# Minibinder mutations against the phage ABA sandwich domain-containing protein

Target sequence: MSNIEKAKEMWKQGPIEINAVDKKGELLKQYDSVVAHDGCEWRVGCVVYSAIDDNFVAHFEDSWISFDSLNEVEKLNDVIARELLGWEKVETHWGKDGKAFHDMPIEKFDAINYAAIILDKLHEDGRDVSVKNEDGDWQVNIDDNDYIVEETFGIAVCVAAINAVRGN

Starting minibinder sequence: MKLLARVKFIADNGEEFIAYRYDDNGSIIVPYPLNISEEDKKKFDKILDEVAEGKYSLKTTIR

A model of the two together, with the target as the first chain:
């Protein structure tokens, strides 16, 4: 089986458990969105089978974290929900002040698809937010931070928000 | 490691998926789309083969 044919087979298995844990010791699955620091800033990536490593990695566009180092990553949805939105896990749902949000089971919140909620929260917190698209790239700036450049809007917003909340 | 191709595929449902090809050894890392039509899966499988063969350079968008 060629490297690409094996990779397609692994990718088609979907969000399977990958026999690795994140920084908090929680199991990772293929296609989990994750957060890691590259020494300069916080980055958002994705757990995926790599034909290069012949194993699962945390893939960032210009780099990746190998299978053996996946305990360095954090789940993006948890970071955004807890650190930006102030949410907590209440049984099977996200919630606040001990009360579950009826419409937000934990598996429903995918931060990359919820940029509007993230931007609303940044506004409520009094932060200055600038968003533009230039040549197919989304550029997001929050307060005095360097602006973030990403092709995916949700990723740009999440990366900018994390770097604003955590600092560099 | 050097990025050699970044190929964006836009499925009929508007979802975007990206295939990456790195350096001279022809290595590829791609998230595979699961919730698209069988027709779009066939198109994406073919795109992955073409990326692996080196048919695309830098930024390419395919619908």
């Amino acid at each position: 089986m060629s490297n690409i044919e094996k990779a397609k087979e692994m990718w088609k298995q979907g969000p399977i458990e990958i026999n690795a844990v994140d920084k908090k010791g929680e199991l990772l699955k293929q296609y989990d969105s994750v957060v890691a620091h590259d020494g300069c800033e916080w980055r958002v990536g994705c757990v995926v089978y790599s034909a290069i490593d012949d194993n699962f990695v945390a893939h960032f566009e210009d780099s990746w974290i190998s299978f053996d180092s996946l305990n360095e990553v954090e789940k993006l949805n948890d970071v955004i929900a807890r650190e930006l939105l102030g949410w907590e896990k209440v049984e099977t749902h996200w919630g606040k002040d001990g009360k579950a949000f009826h419409d937000m089971p934990i598996e429903k919140f995918d931060a990359i698809n919820y940029a509007a909620i993230i931007l609303d929260k940044l506004h409520e917190d009094g932060r200055d937010v600038s968003v533009k698209n230039e040549d197919g790239d989304w550029q997001v700036n929050i307060d005095d931070n360097d602006y973030i450049v990403e092709e995916t809007f949700g990723i740009a917003v999440c990366v900018a928000a994390i770097n604003a909340v955590r600092g560099n | 490691m050097k990025l050699l191709a970044r190929v964006k595929f836009i499925a009929d449902n508007g979802e975007e998926f990206i295939a990456y090809r790195y350096d001279d050894n022809g290595s590829i890392i791609v998230p595979y789309p699961l919730n698209i039509s069988e027709e779009d899966k066939k198109k994406f499988d073919k795109i992955l083969d073409e990326v692996a063969e080196g048919k695309y350079s830098l930024k390419t968008t395919i619908r």

All structures and binding outcomes here were predicted by computation, and none was measured in an assay.

## Step 1: I29→M

I29→M ranked lower than the starting design, which remained the parent sequence. From the binder's third strand, isoleucine had rested against target S50, I52, H59 and W64. The methionine variant could not be placed reliably on the target, so its contacts were unknown.

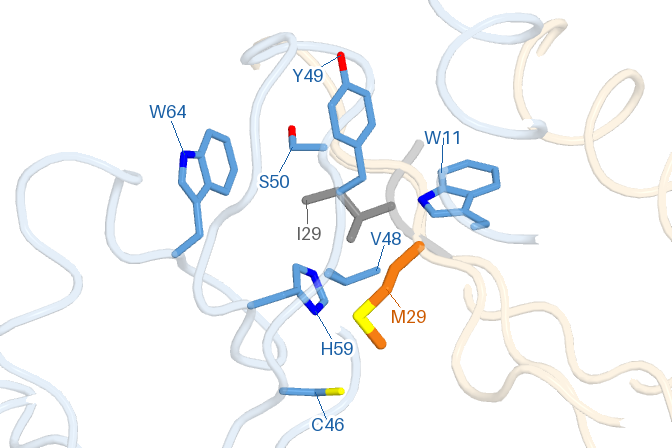
I29→M near target V48, S50, H59 and W64, with the old side chain in gray, the new one in orange and target residues in blue. Dashes in these pictures mark polar contacts in a single prediction; some don't hold up in repeat predictions, and the text doesn't count them.

## Step 2: Y32→D/L34→I/K59→F

Y32→D/L34→I/K59→F was computed to be strongly unfavorable and was dropped. Among these binder loop residues, Y32 had lain against target W11 and K12, L34 had touched K12 and G14, and K59 had formed salt bridges with D137 and E151. No dependable binding mode emerged. Losing an aromatic ring or a charge pair could have hurt, but the mutations could not be separated.

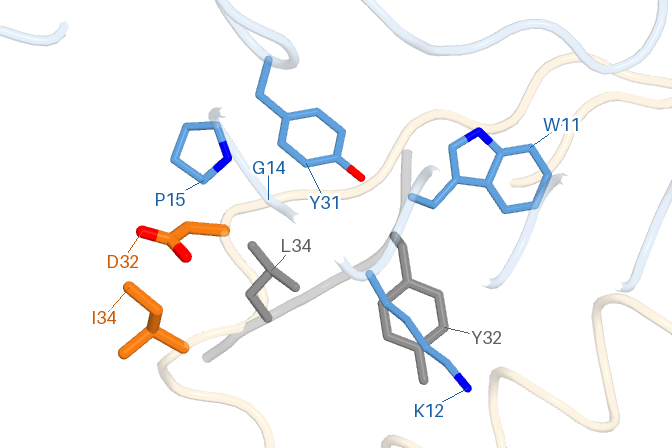
Y32→D/L34→I near target W11, K12, G14, P15 and Y31, with the variant overlaid on the earlier pose.

## Step 3: D12→S

D12→S ranked about level with the parent sequence and was not kept. Neither side chain at this binder loop position made lasting contact with the target, which probably explains why removing the charge mattered little.

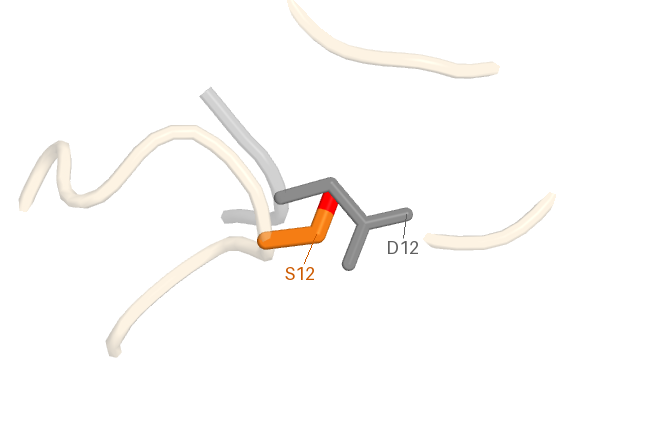
D12→S, with no target residue close enough to draw.

## Step 4: Y32→W

In silico, Y32→W performed much like the parent sequence, which was retained. Tryptophan preserved the loop's contacts with target W11 and K12 and its backbone hydrogen bond to target Y31, although binder L34 lost touch with K12. The site apparently had room for a larger ring without rewarding it.

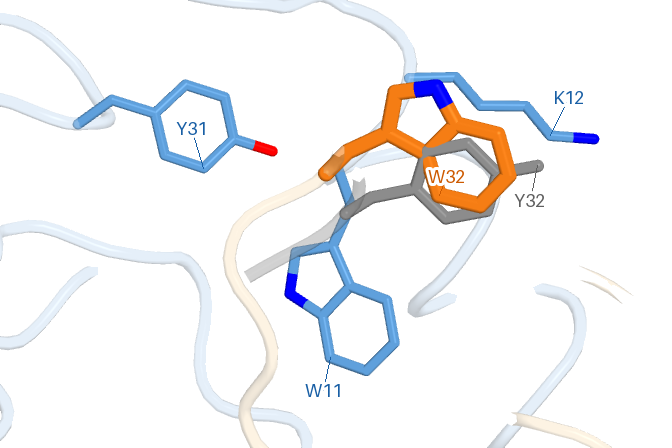
Y32→W beside target W11, K12 and Y31.

## Step 5: D45→E

D45→E underperformed in silico and was discarded. Aspartate, in the binder's first helix, had made a salt bridge with target K12 and a backbone hydrogen bond with K8. Glutamate lay against W11 instead, and the binder shifted. Binder I28 reached target V48, S50 and H59, while Y20 and Y22 lost contacts with target E61. The charge was unchanged, suggesting that side-chain length mattered.

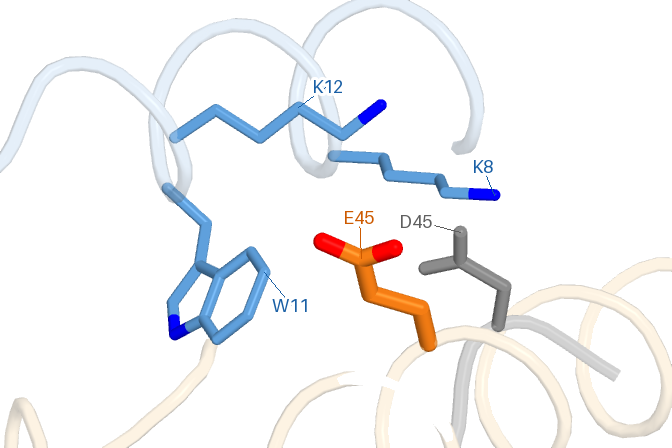
D45→E beside target K8, W11 and K12.

## Step 6: L48→I

L48→I ranked far higher and became the parent sequence. Leucine in the binder's first helix had contacted target K8 and W11, and isoleucine kept both while also reaching I4. Branching closer to the backbone may have fitted this nonpolar face of the target helix better. The gain came despite lost contacts between binder M1 and target I52, and between binder L34 and target K12.

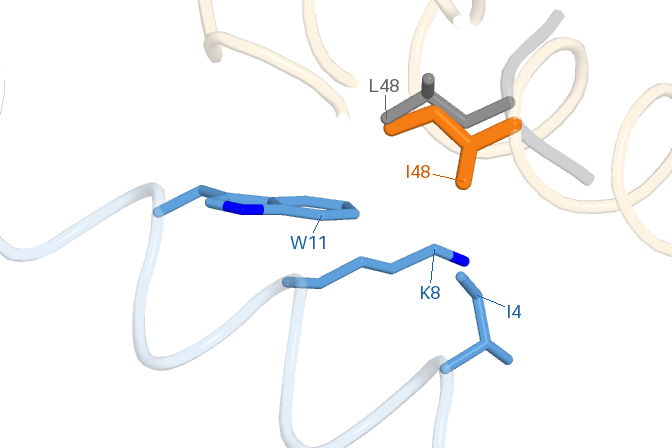
L48→I against target I4, K8 and W11.

## Step 7: Y20→D

The mutation Y20→D was computed to be highly unfavorable and was rejected. Tyrosine on the binder's second strand had covered target H59 and E61, and the variant had no trustworthy pose. Aspartate removed the ring and would have put a negative charge near E61, either of which could explain the drop.

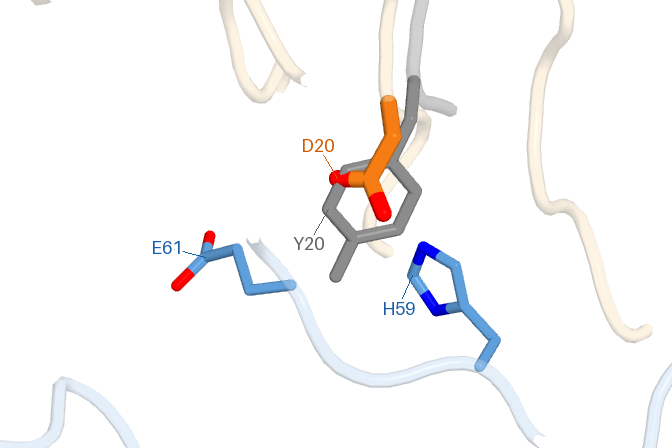
Y20→D near target H59 and E61, with the variant superimposed on the earlier pose.

## Step 8: D45→Y

With D45→Y, the design ranked far lower, so aspartate stayed. That helix residue had nestled against target K8, with a backbone hydrogen bond, and paired with K12. The variant's placement was too uncertain to interpret. A bulky neutral ring could not form the salt bridge and may have crowded the target helix.

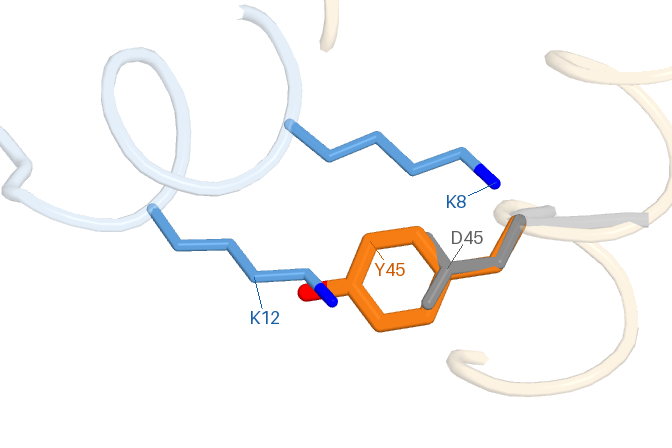
D45→Y near target K8 and K12, with the variant overlaid on the earlier pose.

## Step 9: L34→F

L34→F underperformed the parent sequence in silico and was set aside. The binder's loop leucine had touched target P15, whereas phenylalanine spread across K12, Q13, G14 and Y31. Binder P31 gained contact with target Y31, but binder D45 no longer pressed against K8. The broader contact may have come at the expense of the neighboring helix's fit.

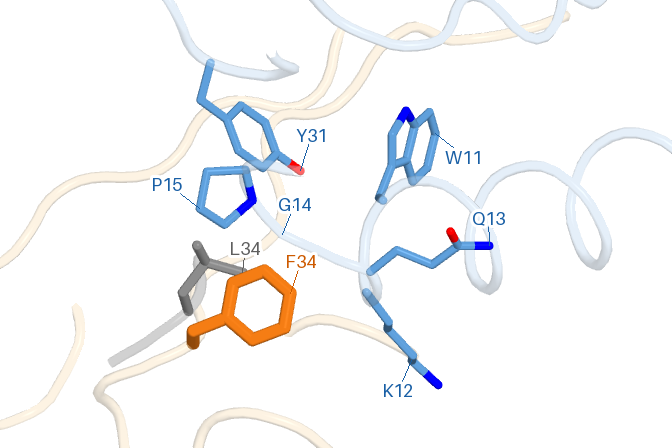
L34→F among target W11, K12, Q13, G14, P15 and Y31.

## Step 10: P31→R

P31→R was computed to be favorable and was carried forward. Proline on the binder's third strand had only grazed target Y31 and V48. Arginine reached C46 and formed hydrogen bonds with both the side chain and backbone of H59, while binder L3 gained contact with target E61. A long hydrogen-bond donor seemed to reach polar partners that proline could not use.

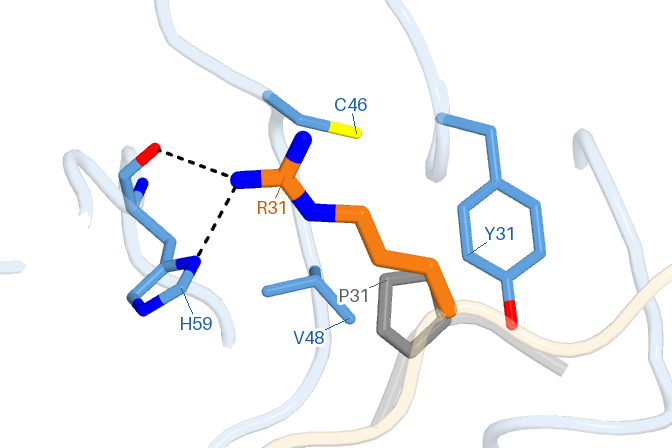
P31→R near target Y31, C46, V48 and H59.

## Step 11: Y32→F

Y32→F ranked much lower, and tyrosine was retained. The contacts did not explain this: phenylalanine kept the loop against target W11 and K12 and preserved the backbone hydrogen bond to target Y31, which binder L34 now also touched. Since tryptophan had been tolerated in an earlier parent sequence, a polar group on the ring might matter.

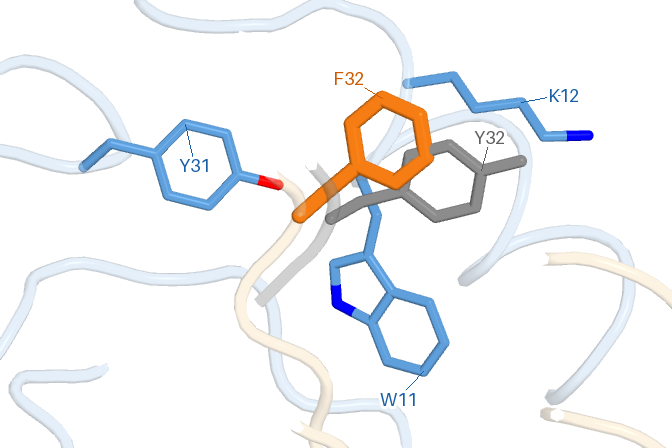
Y32→F beside target W11, K12 and Y31.

## Step 12: S27→G/I28→L/I29→M

S27→G/I28→L/I29→M outperformed the parent sequence in silico and replaced it. In the binder's loop, glycine only brushed target I52, where serine had made fuller contact. On the third strand, L28 stayed against target W11 and added a hydrogen bond between its backbone and that of A51. M29 retained the contacts with V48, S50 and H59 and extended to V57 and W64.

No single mutation could take the credit. Methionine alone had ranked lower in step 1, so its effect probably depended on these neighbors or on the mutations adopted since.

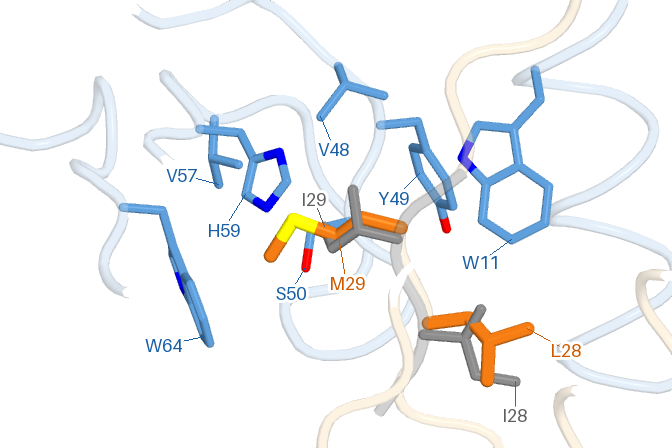
I28→L/I29→M near target W11, V48, S50, V57, H59 and W64.

## Step 13: Y22→H/L28→A/Y32→F

Y22→H/L28→A/Y32→F underperformed badly in silico and was dropped. In the binder's loop, histidine kept tyrosine's hydrogen bond to target H59 but lost its contacts with I52, E61 and W64. Alanine only skimmed W11 and lacked the backbone bond to A51, while F32 still lay against W11 and K12. Binder R31 also lost its hold on target C46 and H59.

The smaller side chains may have loosened the interface, but Y32→F had already been very costly alone, so the blame could not be divided.

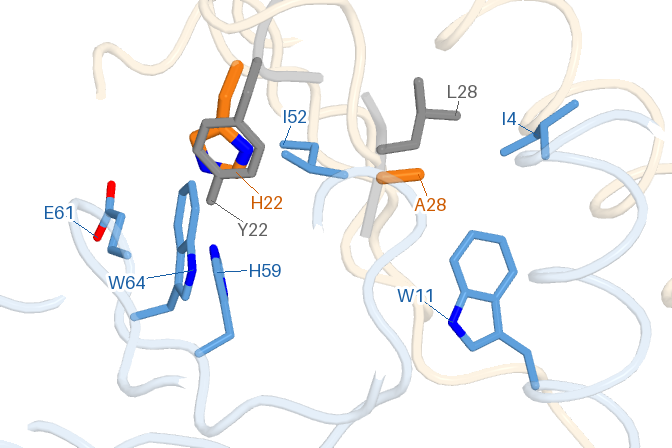
Y22→H/L28→A near target I4, W11, I52, H59, E61 and W64.

## Step 14: D45→G

D45→G was computed to be very unfavorable and was not adopted. Glycine gave up the salt bridge with target K12 and the contacts with K8, leaving only a faint touch on W11. Binder L28 also lost W11 and its backbone bond to A51. Glycine can weaken a helix, but the lower ranks with glutamate and tyrosine as well suggested a need for a short, acidic side chain.

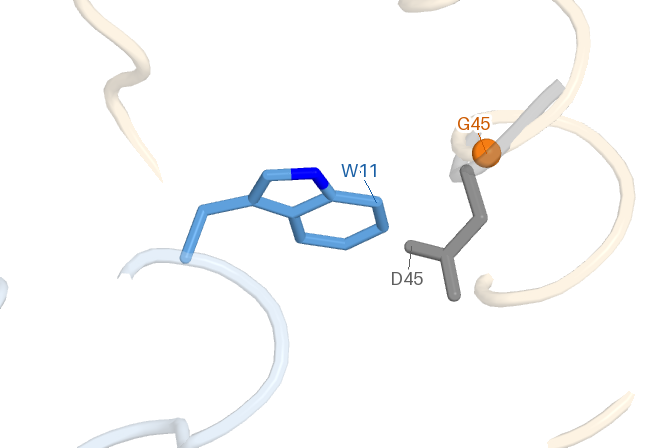
D45→G near target W11, with the old binder overlaid on the new pose.

## Step 15: R6→N

R6→N ranked far below the parent sequence, which stayed in place. From the binder's first strand, arginine had formed salt bridges with target E61 and E151. Asparagine managed only a hydrogen bond to E151, and binder R31 lost its bond to target H59. A salt bridge from binder K59 to target D137 did not compensate. The acidic pair appeared to favor a long, positive partner.

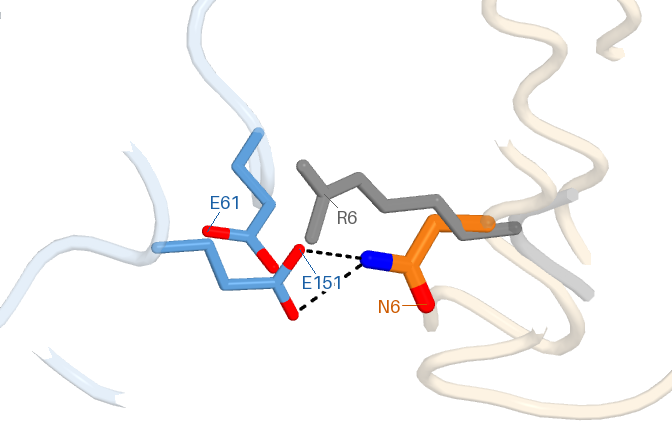
R6→N beside target E61 and E151.

## Step 16: M29→V

The mutation M29→V was computed to be unfavorable, so methionine remained on the third strand. Valine still met target V48, S50 and H59 but fell short of V57 and W64, and binder Y22 no longer rested against target E61. In this parent sequence, methionine's reach seemed useful.

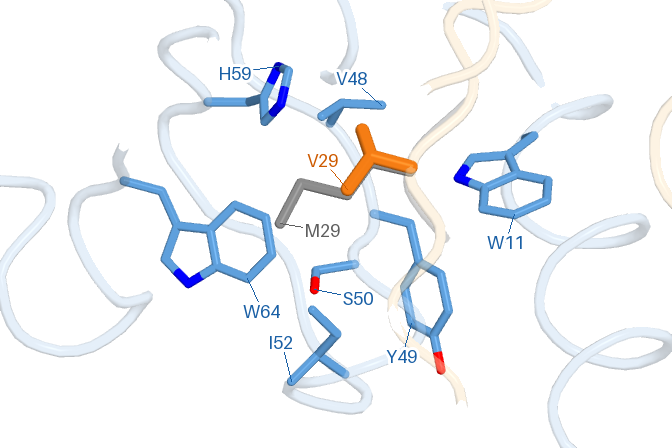
M29→V near target V48, S50, I52, H59 and W64.

## Step 17: Y22→R

In silico, Y22→R underperformed by a wide margin and was rejected. The loop tyrosine had lain against target I52, E61 and W64 and hydrogen-bonded to H59 and the E61 backbone. Arginine kept W64 but turned to a hydrogen bond with S50 and a salt bridge with D53. Binder M29 also lost target V57 and W64. The new polar contacts apparently could not replace a ring that both filled the site and placed a hydroxyl there.

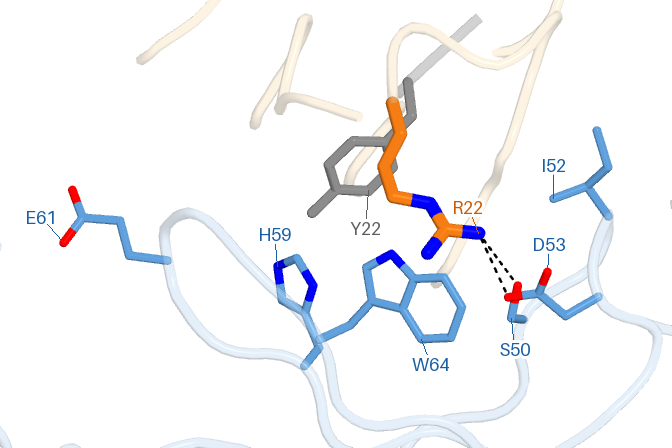
Y22→R among target S50, I52, D53, H59, E61 and W64.

## Final design

The best design came from step 12 and carried S27→G/I28→L/I29→M/P31→R/L48→I. It ranked far higher than the starting design, and its interface was predicted with confidence.

Final sequence: MKLLARVKFIADNGEEFIAYRYDDNGGLMVRYPLNISEEDKKKFDKIIDEVAEGKYSLKTTIR

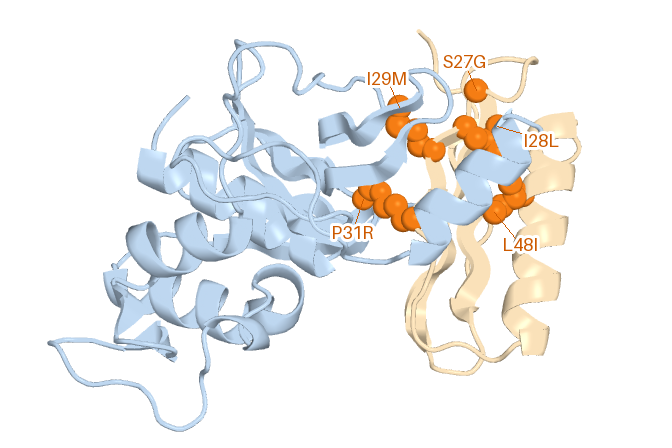
The final complex, with the target in pale blue, the binder in pale orange and side chains changed from the start as orange spheres.

## What the predictions favored

Along the target helix, the predictions favored nonpolar cover for W11, supplied by binder L28, V30, Y32 and I48. Isoleucine ranked well above leucine at 48. Binder D45 and D49 paired with target K12 and K8, respectively, and aspartate ranked above glutamate, tyrosine and glycine at 45. Position 32 accepted tyrosine or tryptophan but fared poorly with phenylalanine, which also ranked below leucine at 34.

On the target's strands and nearby loops, the favored arrangement had binder Y20 and Y22 around H59 and E61, with R31 hydrogen-bonding to H59. Binder M29 spanned the surface from V48 to W64, although methionine appeared only in a higher-ranked design alongside G27, L28, R31 and I48. Target E61 and E151 were best served by the long, positive side chain of binder R6.

The predictions argued against an acid at binder position 20, arginine at 22, and shorter side chains at 6 or, in the final context, 29. New contacts were generally a poor trade when they displaced the existing salt bridges or tyrosine contacts.